Q: The target is Barwin from Corchorus olitorius, possibly a single domain of the protein: MEKIRMSMILLLGCLVASATAQSASNAKAFWAEFKAKEHHWDLNEVGVYCSQWQVFTDKPLEWRSKYNWTAFCGDVGPVGLEACGRCLNVTNLHDPNGKPVTVRILDMCTIPSLVLERDVFDAMDTPDSQGITIGHLIVSYKFVDCGDYPSIRLYPDE

The starting design is a 63-residue minibinder: DDNYKVDIRFRYIKLSDGTLQLRIIINIKKKDSGIQIKIFIMIDIDPDGKVTVVVDVVVYDSN

Predicted complex (target, then binder):
């Protein structure tokens, strides 16, 4: 029974983001120099979209630096505030031997894409640097659990 | 009116395809209600000079 009673709906509120794991293929990934490390992983200094919310700017350094950052405005998945803090597992479709990379969404973009820190982009690129030459990668991405904070949402009893 | 606090920030970055992106970040806080208005404006100018504008507005109530 796929509709296991209404008691599952509240739990699905927390699990839906992971249970309906949104993914896409054939997305573009650009790079930009966020320089997050040089700015001490300070969201306000970099000026990312998610810096508008204290719940993200006030996270400890361990959270802010656990993953490299990305902007996200892909055709599949949440964008804007709902996307902030979520993690993507990203695979370069043109490098079958490459390993996927996990990044954290802390920024927004305009055309359907990801925008990666330059070092992440370079690490994902093909050995002959096709991505740098073209100016983007063709990737697949999947929303994944970041594995580090069970309460990314507000406290249940505000 | 002193019942509002307004913060406006500007940033720009260059994307790997040569696109220039201006960001305008506006935060408006109404002191007596916990209401905040968060406006994020992104203006892209691609290498051909084509302009794309995205605006995101979120009304947040901390109460």
């Amino acid at each position: 029974m796929e509709k296991i009673r209404m008691s599952m709906i509240l739990l699905l509120g927390c699990l839906v983001a992971s249970a309906t794991a949104q993914s896409a293929s054939n997305a573009k990934a650009f790079w930009a120099e966020f320089k997050a490390k040089e700015h001490h992983w300070d969201l306000n200094e970099v000026g990312v979209y998610c810096s508008q919310w204290q719940v993200f700017t006030d996270k400890p350094l361990e959270w802010r630096s656990k993953y490299n950052w990305t902007a996200f405005c892909g055709d599949v998945g949440p964008v804007g505030l709902e996307a902030c803090g979520r993690c993507l597992n990203v695979t370069n479709l043109h490098d079958p031997n490459g390993k996927p990379v996990t990044v954290r969404i802390l920024d927004m973009c305009t055309i359907p894409s990801l925008v990666l820190e330059r070092d992440v982009f370079d690490a994902m690129d093909t050995p002959d640097s096709q991505g740098i030459t073209i100016g983007h990668l063709i990737v697949s991405y999947k929303f994944v659990d970041c594995g580090d904070y069970p309460s990314i949402r507000l406290y249940p009893d505000e | 009116d002193d019942n509002y606090k307004v913060d406006i920030r500007f940033r720009y970055i260059k994307l790997s395809d040569g696109t220039l992106q201006l960001r305008i970040i506006i935060n408006i806080k109404k002191k007596d209600s916990g209401i905040q208005i968060k406006i994020f404006i992104m203006i892209d100018i691609d290498p051909d000079g084509k302009v794309t504008v995205v605006v995101d507005v979120v009304v947040y109530d901390s109460n």

How does it sit on the target?

A: Every structure and outcome here, including any conclusion about binding, is computed rather than measured. The binder presents four strands. On the first, R9 and R11 hydrogen-bond to the target's N44 and V46, and L15 rests on its V115. In the following loop, S16 pairs with the backbone of target W31. R23, on the second strand, forms a salt bridge with target D107. On the third, F40 and M42 cover the target's Y49, Q52 and M108 through T110, while the fourth reaches its Y49, W53 and T110.

Q: What does Q21Y do in the first round?

A: It is predicted to be harmless. The binder's glutamine only grazes target T110, whereas the tyrosine lies against target C109. Binder F40 gains contact with target V48, but R23 loses its salt bridge, so the changes may cancel. The starting design remains the parent sequence, the best so far, on which each round builds.

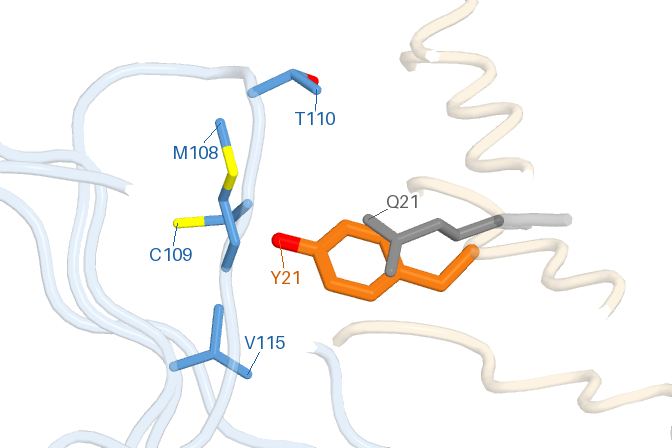
Q21Y near target M108, C109, T110 and V115, with the old side chain in gray, the new one in orange and target residues in blue. The close-ups each come from a single predicted structure, whose polar contacts are dashed; the text follows the consensus of the predictions, so the two can differ.

Q: What about K14I+K38Q+V54W?

A: Together they are predicted to be harmful, and no reliable pose emerges. In the parent, K14 brushes target W31 and A32, K38 hydrogen-bonds to the backbone of target Q52 and leans on W53, and V54 meets target T110. A shorter residue at 38 or a bulky one at 54 could disturb that fit, but no single mutation can be blamed.

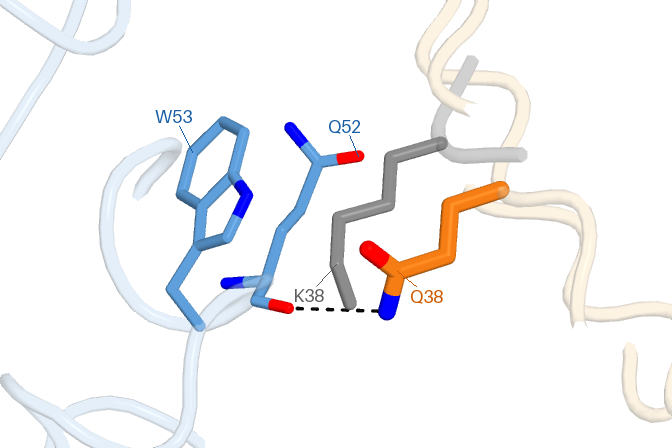
K38Q beside target Q52 and W53.

Q: And I26V?

A: This one is predicted to be harmless, and the parent stays. Neither side chain at this second-strand position keeps contact with the target, and valine, like isoleucine, has the branched shape that suits a strand.

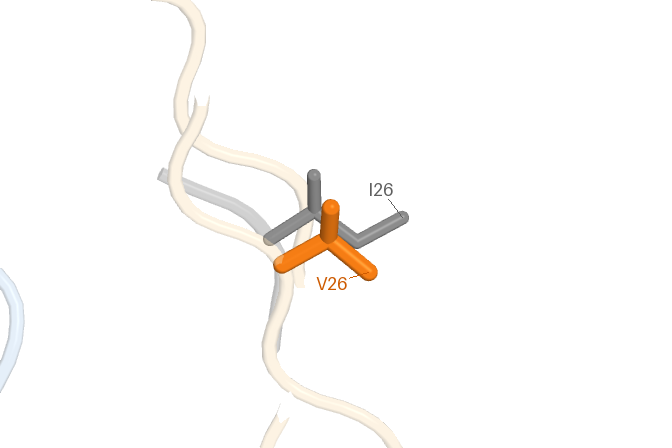
I26V, with no target residue close enough to draw.

Q: How does I39K fare?

A: It is predicted to be harmful, leaving the binder without a dependable pose. I39 hardly reaches target Q52, so direct contacts explain little. Strand side chains alternate sides, and this one lies between the target-facing K38 and F40, so a charge here may upset the binder's own packing.

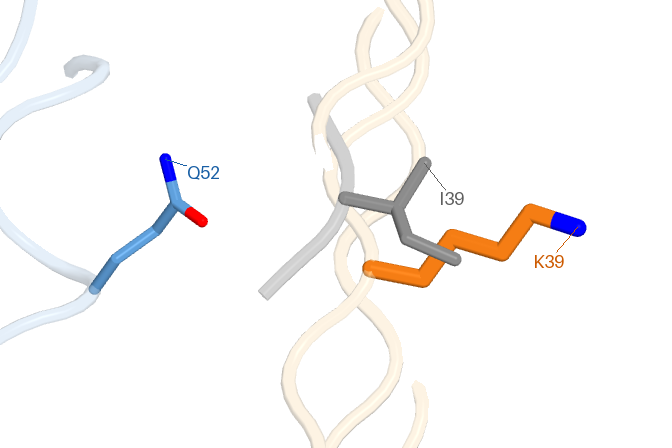
I39K near target Q52.

Q: What happens with D2P?

A: The mutation is predicted to be harmless and is not kept. Position 2 is in a loop at the start of the binder, where neither aspartate nor proline settles against the target.

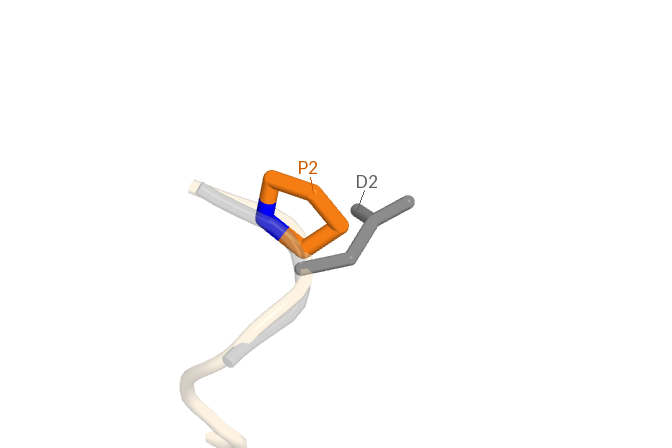
D2P, with no target residue within drawing range.

Q: And K38W+I39K+D56P?

A: The combination is predicted to be harmful, with no convincing pose. It replaces the lysine that meets target Q52 and W53, and the aspartate that hydrogen-bonds to target Y49. Proline also lacks the backbone NH used in strand pairing. Still, I39K loses the pose by itself, so the effect of the other two is unknown.

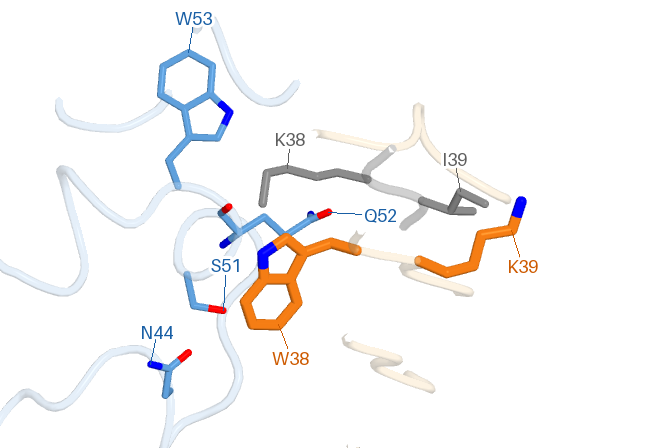
K38W and I39K with target N44, S51, Q52 and W53.

Q: What does K14D do?

A: It is predicted to be harmful. Lysine and aspartate both just skim target W31 and A32, so the contacts don't explain it. Aspartate's poor fit in strands, or the loss of positive charge, may be responsible.

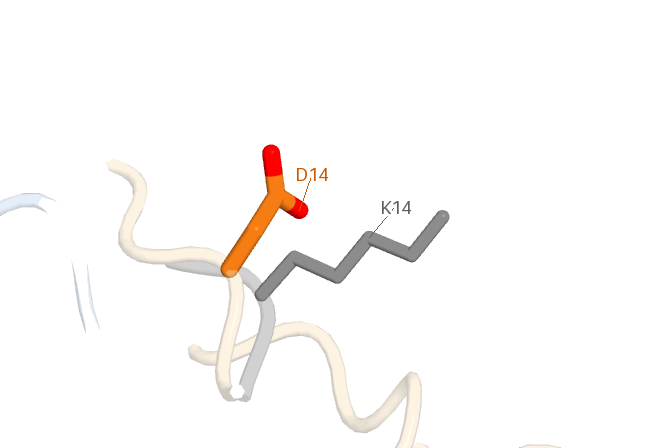
K14D, with no target residue near enough to be shown.

Q: How about S16R?

A: Arginine here is predicted to be harmful, and the pose becomes uncertain. The binder's serine sits against target W31, pairs backbone to backbone with it, and hydrogen-bonds to the backbones of W31 and G135. Such a close approach probably leaves no room for a long side chain.

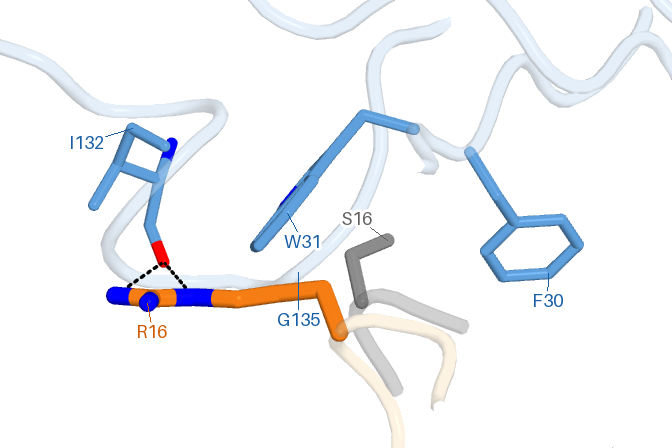
S16R among target F30, W31, I132 and G135.

Q: And D17N, next door?

A: D17N is predicted to be helpful and enters the parent sequence. Both residues rest on target F30, so no new contact accounts for the gain. Asparagine keeps the size but drops the charge, which plausibly suits an aromatic neighbor better.

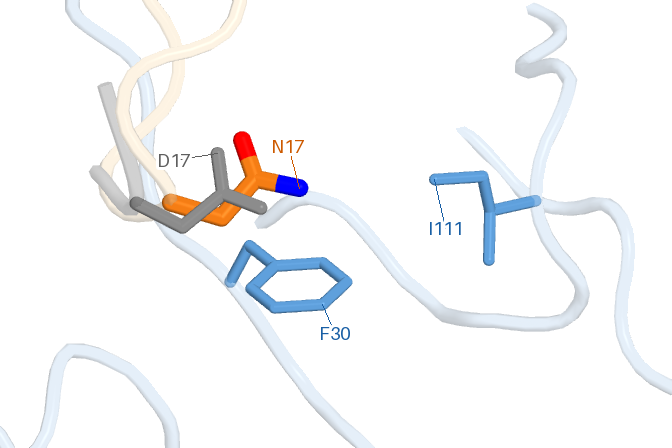
D17N beside target F30 and I111.

Q: What comes of R9E+R11E+L15M?

A: The set is predicted to be harmful. The binder's R9 and R11 donate hydrogen bonds to the backbones of target N44 and V46, which glutamates cannot do. E9 is left grazing N44, while E11 still lies on V46 and adds G47. M15 keeps target V115 and adds F30, and binder Y60 loses target W53. The missing hydrogen bonds are a likely cause, though the mutations are not separated.

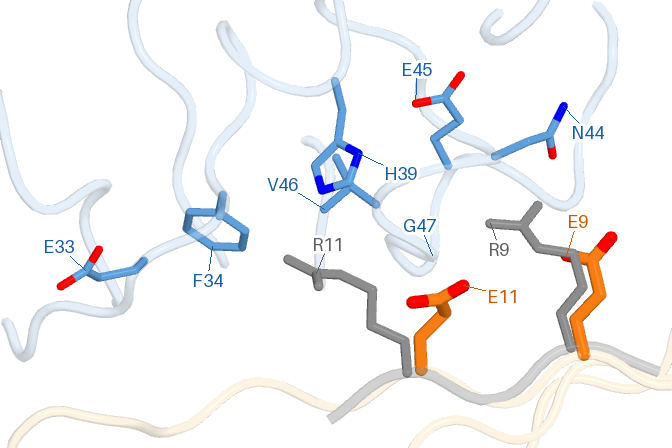
R9E and R11E with target E33, F34, H39, N44, E45, V46 and G47.

Q: And I39L+F40L+D44N?

A: These are predicted to be harmful as a group. The binder's F40 spans target V48, Y49, Q52 and M108, but leucine reaches only Y49 and Q52. Position 39 remains marginal, and the new asparagine at binder position 44 keeps the hydrogen bond to target T110. Binder Y60 again loses target W53. The smaller residue at 40 is a suspect, but this round cannot isolate it.

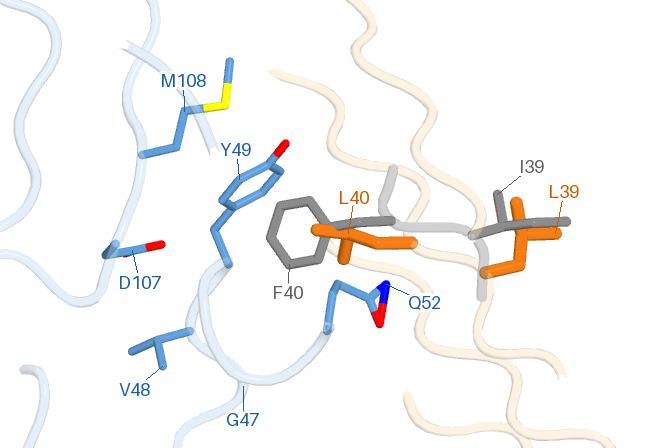
F40L and I39L near target G47, V48, Y49, Q52, D107 and M108.

Q: What does F40I do alone?

A: It is predicted to be harmful. Like leucine, isoleucine holds target Y49 and Q52 but gives up V48 and M108. Binder R23 gains a hydrogen bond to the backbone of target M108, while Y60 loses target W53. Both replacements suggest that this patch needs the breadth of an aromatic ring.

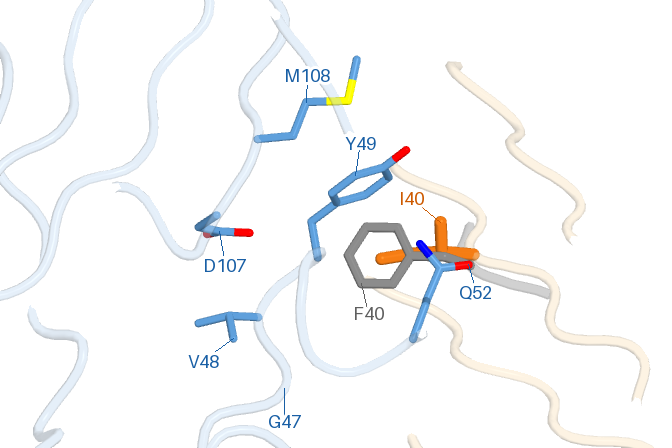
F40I with target G47, V48, Y49, Q52, D107 and M108.

Q: How does L15F turn out?

A: The swap is predicted to be harmless, so leucine stays. Phenylalanine keeps target V115 and adds A32, while binder F40 slips off target M108. The site seems to accept a larger hydrophobic residue without rewarding it.

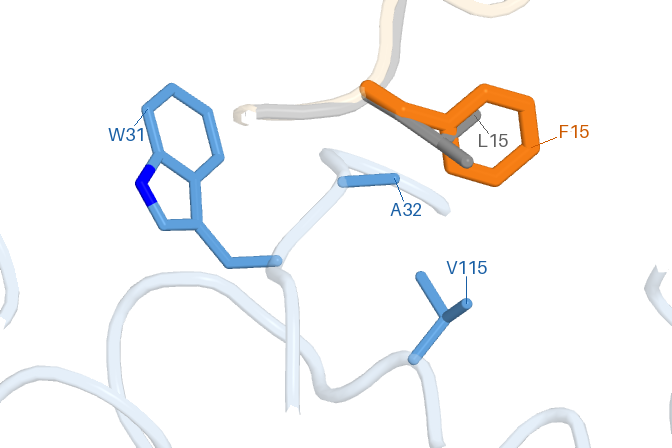
L15F beside target W31, A32 and V115.

Q: And Y60W?

A: It too is predicted to be harmless and is left out. The binder's tyrosine hydrogen-bonds to the backbone of target Q52 and lies on W53, whereas tryptophan only brushes target Q54. New contacts may compensate: binder R9 forms a salt bridge with target E45, K38 bonds to the backbone of target S51, and V58 meets target Q52.

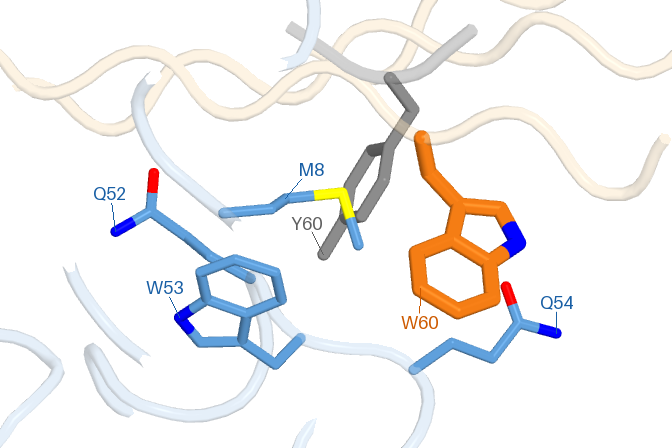
Y60W with target M8, Q52, W53 and Q54.

Q: What about S16Y?

A: Tyrosine is predicted to be severely harmful, with no trustworthy pose. It has a hydroxyl like serine, but on a large ring that probably cannot fit against target W31 and G135. Taken with S16R, this points to a tight size limit.

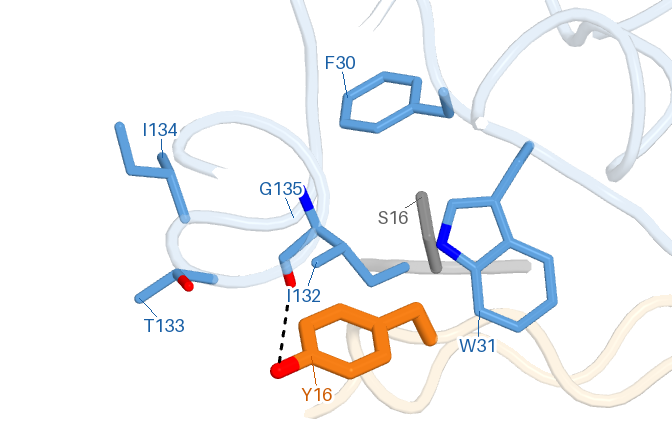
S16Y among target F30, W31, I132, T133, I134 and G135.

Q: What does D56E do?

A: The longer acid is predicted to be harmless, and the parent is unchanged. Glutamate preserves both the hydrogen bond and the packing with target Y49. Binder R23 gains a hydrogen bond to the backbone of target M108, and Y60 gains one to target W53, while F40 loses target M108.

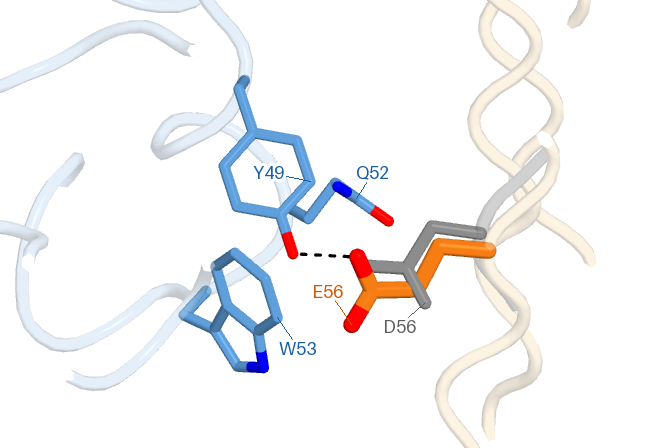
D56E near target Y49, Q52 and W53.

Q: And I13L?

A: This mutation is predicted to be helpful, and it joins D17N in the parent sequence. The binder's isoleucine scarcely reaches target A32 and F34, while leucine settles against both. Leucine branches farther from the backbone, which likely puts its bulk where this hydrophobic patch can use it.

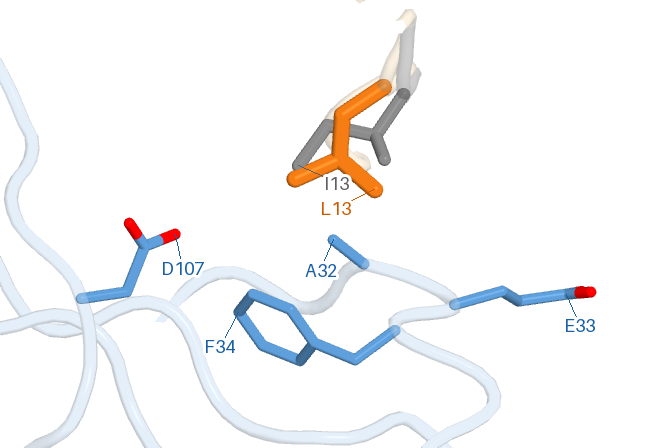
I13L with target A32, E33, F34 and D107.

Q: How does R23K+V54L+D56S fare?

A: The trio is predicted to be helpful and is carried forward. K23 keeps arginine's hydrogen bond to the backbone of target G47 and its salt bridge with D107. In the parent, V54 touches target M108, and leucine there adds Y49. S56 gives up target Y49 and hydrogen-bonds to Q52 instead. Elsewhere, binder L15 gains target A32 and F40 loses target M108. The smaller serine may make room for leucine on Y49, but the credit belongs to the group.

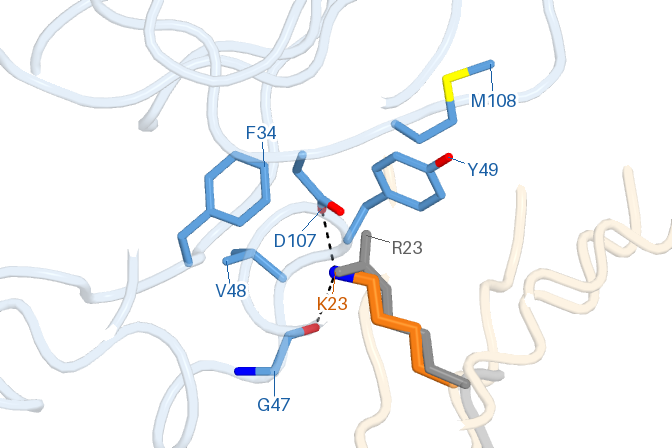
R23K with target F34, G47, V48, Y49, D107 and M108.

Q: Which design is best overall?

A: The one carrying I13L+D17N+R23K+V54L+D56S, which is predicted to be far better than the start and has a confidently modelled interface: DDNYKVDIRFRYLKLSNGTLQLKIIINIKKKDSGIQIKIFIMIDIDPDGKVTVLVSVVVYDSN

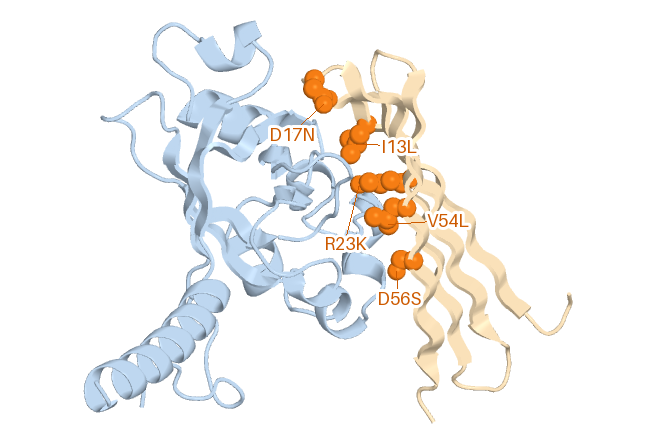
The whole final complex, with the target in pale blue, the binder in pale orange and the side chains that differ from the start as orange spheres.

Q: What does this target want from a binder?

A: The predictions favor hydrophobic cover in two areas. Binder L13 and L15 lie on the target's A32, F34 and V115. Binder F40, M42 and L54 cover its V48, Y49, Q52, M108 and C109, with an aromatic ring preferred at 40. In the binder's loop, they favor a small serine at 16 against target W31 and G135, and neutral asparagine at 17 beside target F30.

Around these, the best model keeps polar partners: arginines at 9 and 11 for the target backbone at N44 and E45, a positive residue at 23 for target D107, aspartate at 44 for target T110, and serine at 56 for target Q52. Their individual worth is less certain.

The predictions argue against bulk at binder position 16, smaller aliphatic residues at 40, lysine at 39 and aspartate at 14, even though the last two positions hardly touch the target. Acids at 9 and 11 also look risky, though they appear only in combination.